An isoleucine on a surface loop offers a greasy foothold among the largely polar helices that make up this site on a Dps family protein from Ferruginibacter. The binder is an 84-residue helical minibinder. All the structures here are computer models, and every effect on binding is predicted from them rather than measured.

The target sequence: MKPNLGIPENHLQVISLELNKLLSDEFILYTKSRNYHWNIEGSNFSEMHQFYERQVNEINVMIDDIAERIRTIGFYAEARLEDYLKLTSLIEQPFTNSQNDQLKNLLGSHETIINNLRRLATLFADKHKDVGSSDFAVQLLEKHEKMAWMIRAHLSGH

The starting binder: NETLRLLIDLMIALIEAIVDYQEEDYEYDDDDDDEEYEITSELRTLLNKFRQMSRTGSDDVELVRRLMIQFLAIFFRLYEIRRR

Backbone model:
Amino acid sequence: MKPNLGIPENHLQVISLELNKLLSDEFILYTKSRNYHWNIEGSNFSEMHQFYERQVNEINVMIDDIAERIRTIGFYAEARLEDYLKLTSLIEQPFTNSQNDQLKNLLGSHETIINNLRRLATLFADKHKDVGSSDFAVQLLEKHEKMAWMIRAHLSGH
Amino acid sequence: NETLRLLIDLMIALIEAIVDYQEEDYEYDDDDDDEEYEITSELRTLLNKFRQMSRTGSDDVELVRRLMIQFLAIFFRLYEIRRR
């Protein structure tokens, strides 16, 4: 049954496309974060293992929220890894056990998502008149900004 | 290596120019062209990937090659639409 949300379907279709691209980015970020959570070594292993775990758990919640928002506006969420790889803006780096490299790789991913979410917040509100989806994007933006700050704090001098 | 960096930066500049041109003339309405929006969205995805490679100083020649092939395919689709 198609929803009647006060937004034309062609606008919701564009919003769903953008949210599915965001979902794909979150899955790539999730996978990269799990890689570092699983494979971290060193004298500060316990701290970093737990840090990466907290990041992974936060991303997992955001993934579910994004998929359910797509469903809420009347569209299907992408759920195949092949489709995520086609849609994502994120790149995956070769294996590294350097903590600084791991953190820099994740920071770059968060910053890419942050910049996209900032664009989406304006796009959804101004072009599509969907303040609900815009507010949703802003909530994710703030979460990613906080997660990026935590990563910068581990890189020192921040 | 330096040549690869220059190529990445050139691709960023080129894709940015195309995306800016597309978005300058683009307006949403009931008769709007969904295909043109999808092409611009795909270009933005490529742009973000090249930007990430530039920031990290990537040496991944094979990835650059694949992204350039994707760009050419997208650009050809854009050419077909604008041929009218």

At the start, the binder's second helix supplies most of the interface, running from the target's Val14 and Leu17, past Lys21, to the loop bearing Ser89 and that isoleucine, Ile91.

## Along the second helix

What comes of changing glutamate 42 to tyrosine, asparagine 48 to serine and arginine 55 to glutamine? Predicted binding is about the same, so the starting design remains the current lead. Ser48 trades contact with the target's Ser89 and Thr112 for a hydrogen bond to the Ser89 backbone. Tyr42 finds no lasting partner, and position 55 only grazes the target's Glu111 either way.

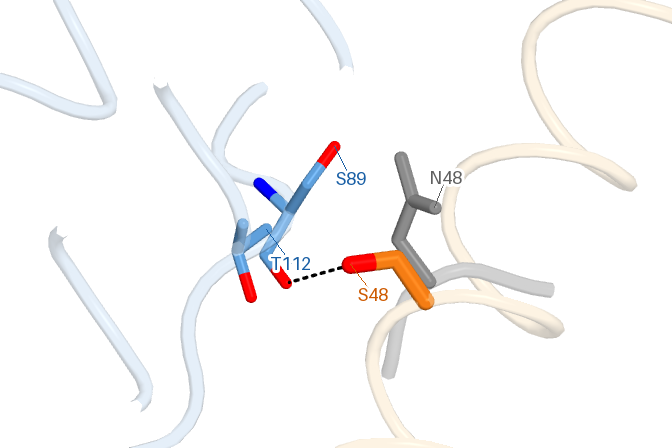
Asparagine 48 to serine near the target's Ser89 and Thr112, with the old side chain gray, the new one orange and target residues blue. The close-ups each come from a single predicted structure, whose polar contacts are dashed; some don't hold up in repeat predictions, and the text doesn't count them.

## A ring at 34

What does aspartate 34 to tyrosine do, early in the second helix? This design is expected to be a much stronger binder and becomes the current lead. The aspartate had no stable contact, whereas the tyrosine lies against the target's Gln13, Val14 and Leu17. The gain probably comes from covering that largely nonpolar patch with a broad ring.

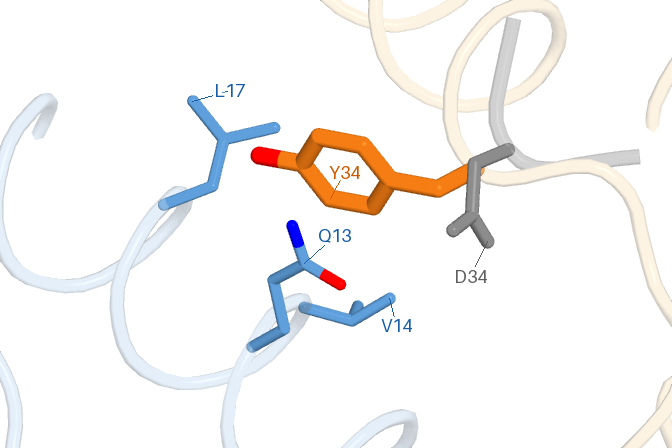
Aspartate 34 to tyrosine, with the target's Gln13, Val14 and Leu17.

## One turn apart

How do threonine 45 to serine and asparagine 48 to tyrosine fare, midway along that helix? The pair is predicted to boost binding, and both carry forward. Ser45 keeps the hydrogen bond to the target's Lys21 and adds one to Ser89. Where Asn48 touched only Ser89 in the current lead, Tyr48 also reaches Thr112 and Asn116, hydrogen-bonding to the latter. The binder's Arg55 also gains a salt bridge to Glu111. Tyrosine's length and polar tip seem to suit this surface, though the two replacements share the credit.

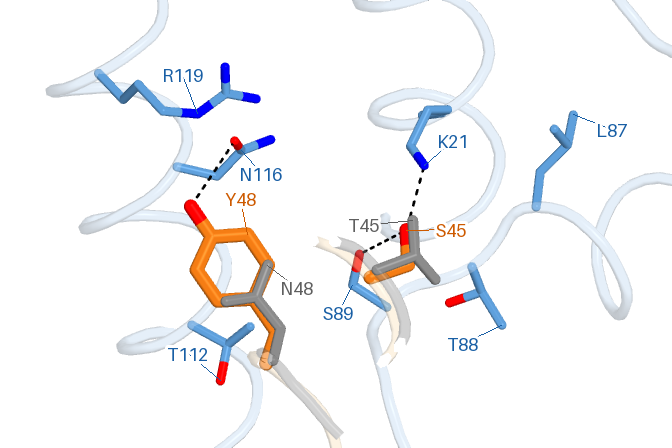
Threonine 45 to serine and asparagine 48 to tyrosine, with the target's Lys21, Ser89, Thr112 and Asn116.

## Three polar side chains

What about glutamate 27 to leucine, aspartate 32 to alanine and threonine 56 to leucine? Together they are predicted to be advantageous, and all three enter the current lead. Positions 27 and 56, on the first and second helices, previously had no partner. Now Leu27 meets the target's Lys127 and Leu56 its Lys104, plausibly using the lysines' greasy stems. Ala32, in the connecting loop, gives up a hydrogen bond to Asn10, while the binder's Tyr26 gains hydrogen bonds to Lys127 and His128. No single replacement can claim the gain.

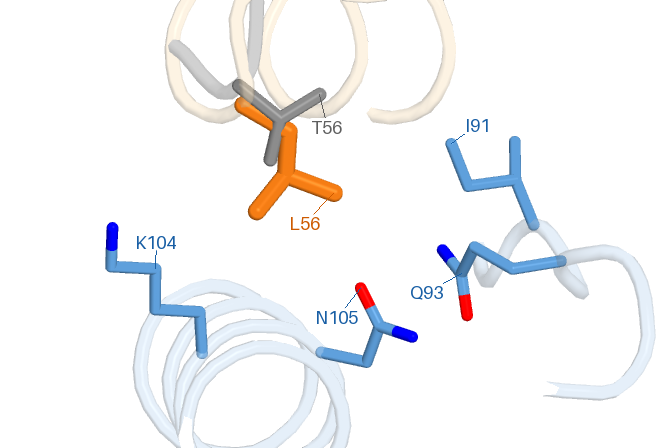
Threonine 56 to leucine, with the target's Ile91, Gln93 and Lys104.

## An acid at 37

How does the second helix take tyrosine 37 to glutamate? The replacement is predicted to be severely damaging. Tyr37 rests against the target's Val14, Leu17 and Glu18 and hydrogen-bonds to Glu18, while the glutamate only skims Val14 and Lys127. A negative charge beside a nonpolar patch and another acid is a likely cause.

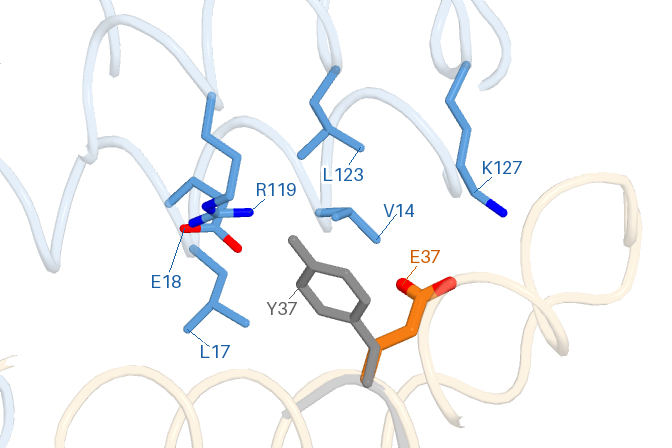
Tyrosine 37 to glutamate, with the target's Val14, Leu17 and Glu18.

## Around the connecting loop

What follows from aspartate 29 to isoleucine, in the loop, with tyrosine 34 to leucine? The result is expected to be a weaker binder. Position 29 loses its backbone hydrogen bond to the target's Lys127, and Leu34 keeps Gln13 but no longer reaches Val14 or Leu17. That fits a need for a broad side chain at 34, although either replacement could be responsible.

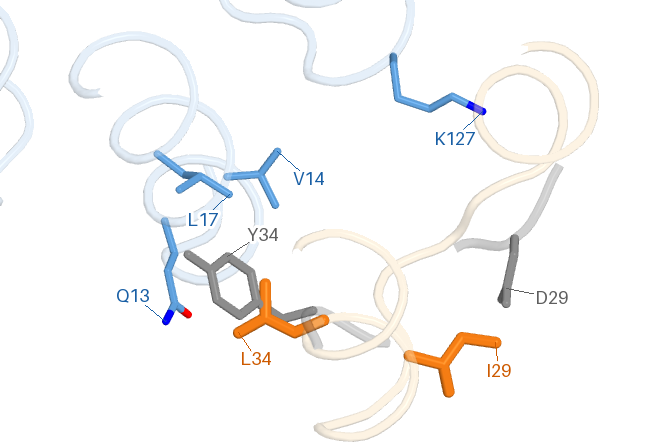
Tyrosine 34 to leucine and aspartate 29 to isoleucine, with the target's Gln13, Val14, Leu17 and Lys127.

## An arginine and two leucines

What happens with arginine 44 to tyrosine, leucine 56 to histidine and, on the third helix, leucine 63 to glutamine? The set is predicted to diminish binding. Tyr44 keeps contact with the target's Arg119 and removes a pairing of like charges. However, His56 only brushes Lys104, and Gln63 slips away from Ile91. Losing two nonpolar contacts may outweigh any electrostatic relief.

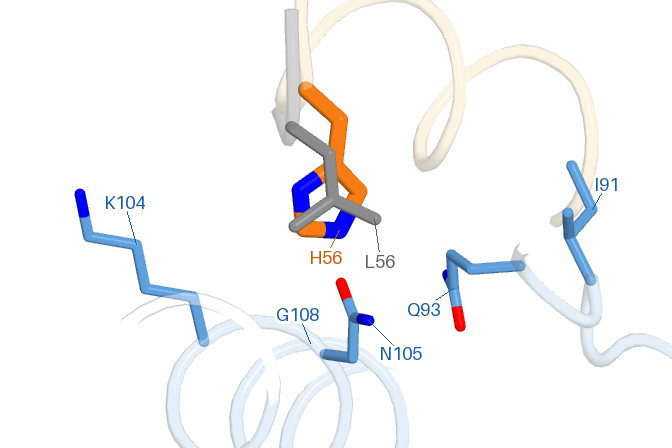
Leucine 56 to histidine, with the target's Lys104 and Gly108.

## An amide and two charges

Where do leucine 27 to asparagine, tyrosine 48 to aspartate and methionine 53 to arginine leave the design? It is expected to be a far weaker binder. Asn27 lets go of the target's Lys127, and Asp48 still touches Ser89 and Thr112 but falls short of Asn116. Position 53 remains marginal to Ile91. The missing ring at 48 is a plausible contributor, though the binder's Tyr26 also loses contacts.

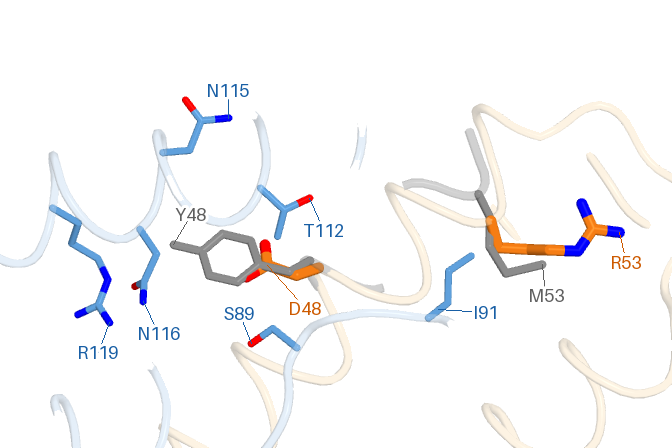
Tyrosine 48 to aspartate and methionine 53 to arginine, with the target's Ser89, Ile91, Thr112 and Asn116.

## A branched side chain at 37

What is the effect of tyrosine 37 to valine? It is predicted to be tolerated, leaving the current lead in place. Valine keeps only the target's Val14, giving up Leu17 and the hydrogen bond to Glu18. The binder's Tyr28 moves against Val14, Leu123 and Lys127, perhaps compensating. Set beside the glutamate result, this suggests that nonpolar character matters more here than the hydrogen bond.

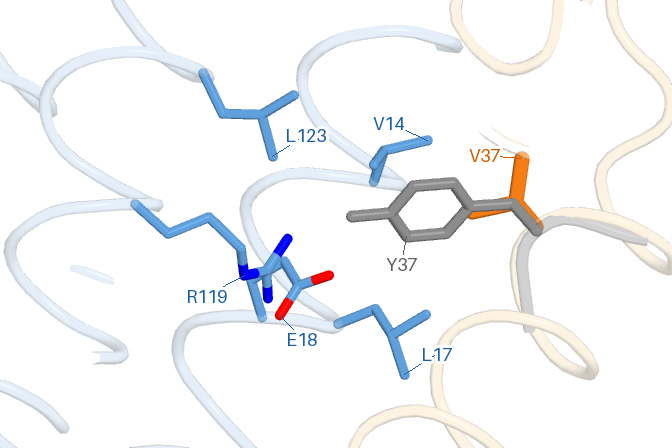
Tyrosine 37 to valine, with the target's Val14, Leu17 and Glu18.

## Proline at 48

And tyrosine 48 to proline? Predicted binding falls sharply. Proline stays near the target's Ser89 and Thr112 but loses Asn116 entirely. It also lacks the backbone amide hydrogen a helix relies on, so strain may add to the cost.

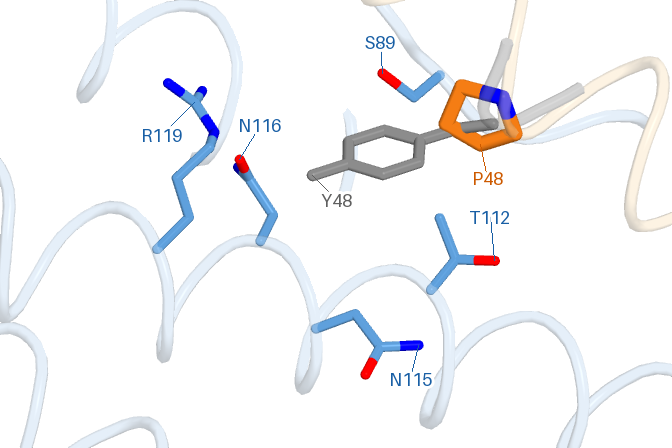
Tyrosine 48 to proline, with the target's Ser89, Thr112 and Asn116.

## The charge at 55

What changes with arginine 55 to isoleucine, late in the second helix? Predicted binding hardly moves, and the current lead stays. The salt bridge to the target's Glu111 disappears with nothing in its place. It apparently contributes little, as is common for ion pairs exposed to water.

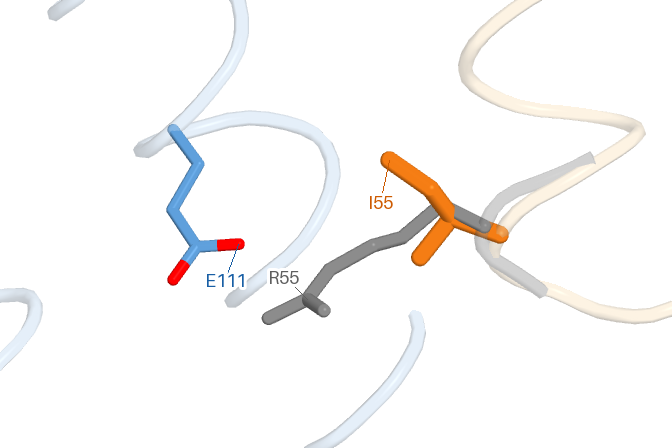
Arginine 55 to isoleucine, with the target's Glu111.

## Reshaping three side chains

How do leucine 27 to isoleucine, arginine 44 to serine and tyrosine 48 to tryptophan work together? They are predicted to diminish binding greatly. Ile27 loosens from the target's Lys127, and Ser44 loses Arg119. Trp48 meets Thr112 and Asn115, abandoning Ser89 and Asn116. A larger ring may not substitute for tyrosine's fit, though the blame cannot be divided.

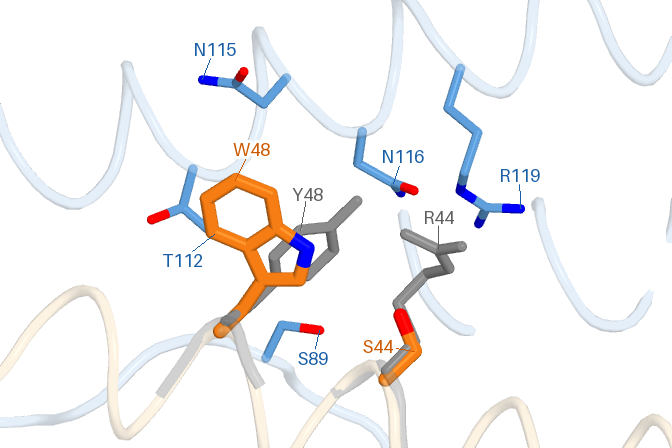
Tyrosine 48 to tryptophan and arginine 44 to serine, with the target's Ser89, Thr112, Asn115, Asn116 and Arg119.

## Neighbors at 48 and 49

What results from tyrosine 48 to alanine with lysine 49 to histidine? This design is expected to be a weaker binder. His49 preserves the lysine's contacts with the target's Ser89, Leu90 and Ile91 and adds a hydrogen bond to the Thr88 backbone. Ala48 loses Asn116 and scarcely reaches Ser89 or Thr112, which probably costs more than the new bond returns.

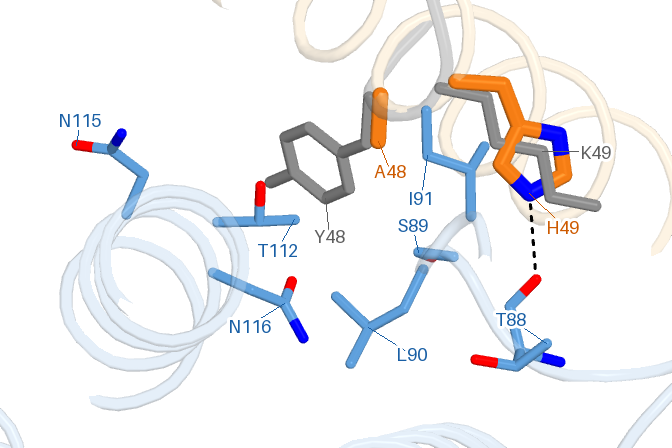
Lysine 49 to histidine and tyrosine 48 to alanine, with the target's Thr88 to Ile91, Thr112 and Asn116.

## Across the interface

What do tyrosine 26 to alanine, serine 45 to tryptophan and leucine 56 to lysine do? The combination is predicted to be highly damaging. The model cannot place this binder reliably, so its new contacts are unknown. Tryptophan might crowd the spot where Ser45 bridged the target's Lys21 and Ser89, Lys56 might repel Lys104, and Ala26 lacks the ring that met Lys127 and His128.

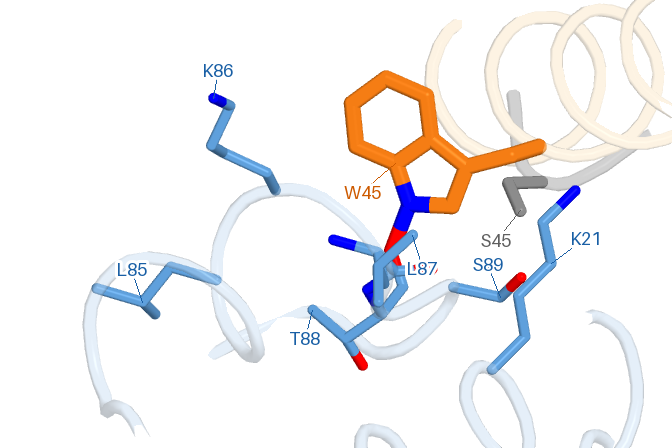
Serine 45 to tryptophan, with the target's Lys21 and Ser89.

## Trimming and swapping

How about tyrosine 26 to phenylalanine, leucine 27 to glutamine and glutamine 52 to asparagine? The trio is predicted to be tolerated, without displacing the current lead. Positions 26 and 27 leave the target's Lys127, and 26 also leaves His128, but the binder's Tyr28 takes up both. Asn52 retains Ile91 while losing Leu90, Thr112 and the glutamine's hydrogen bonds to the loop backbone. The contacts do not explain why that costs so little.

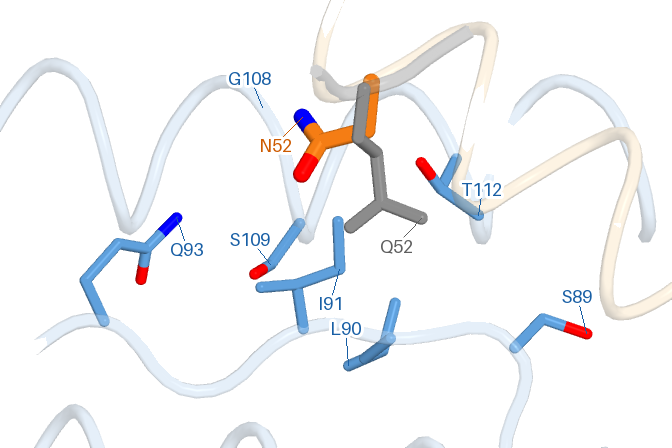
Glutamine 52 to asparagine, with the target's Ser89, Leu90, Ile91 and Thr112.

## Histidine and two other positions

What comes of leucine 4 to isoleucine, tyrosine 37 to histidine and serine 54 to lysine? Binding is predicted to diminish. Positions 4 and 54 have no stable target contact before or after. His37 keeps the target's Val14 and the hydrogen bond to Glu18 but loses Leu17. Its greater polarity may be the problem, though the other replacements could affect the binder's fold.

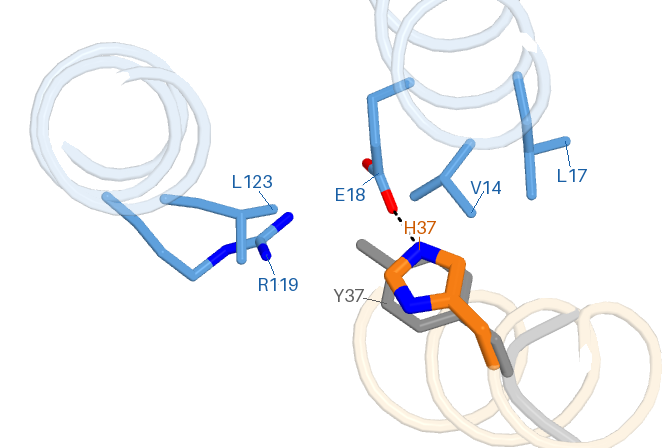
Tyrosine 37 to histidine, with the target's Val14, Leu17 and Glu18.

## What this target wants

The best design overall combines Leu27, Ala32, Tyr34, Ser45, Tyr48 and Leu56. It is expected to be a much stronger binder than the start, and its interface is modelled with confidence.

Its sequence: NETLRLLIDLMIALIEAIVDYQEEDYLYDDDADYEEYEITSELRSLLYKFRQMSRLGSDDVELVRRLMIQFLAIFFRLYEIRRR

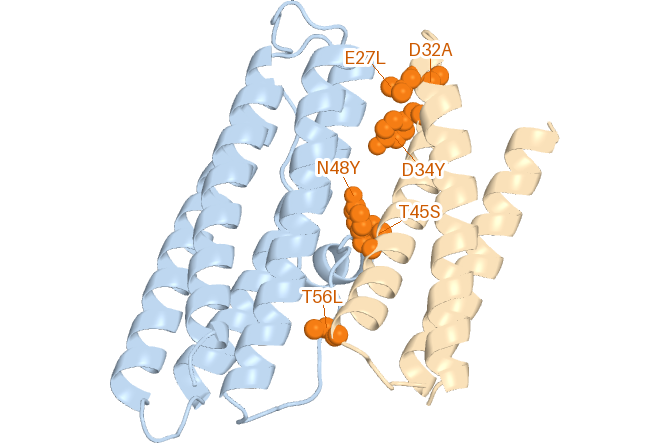
The whole final complex, with the target pale blue, the binder pale orange and side chains that differ from the start as orange spheres.

The predictions favor an interface carried by the second helix. They want a broad ring at binder position 34, over the target's Val14 and Leu17, and tyrosine or valine beside it at 37. At 48 they favor tyrosine spanning Ser89, Thr112 and Asn116, since every design that removes it fares worse. A small hydroxyl side chain at 45 and leucines at 56 and 63 also appear suitable, on evidence from combined replacements only.

The salt bridge at 55 looks dispensable, and contacts with the target's Lys127 and His128 can apparently come from either Tyr26 or Tyr28. The predictions argue most clearly against an acid at 37 and proline at 48, and more tentatively against bulk at 45 or polar side chains at 56 and 63.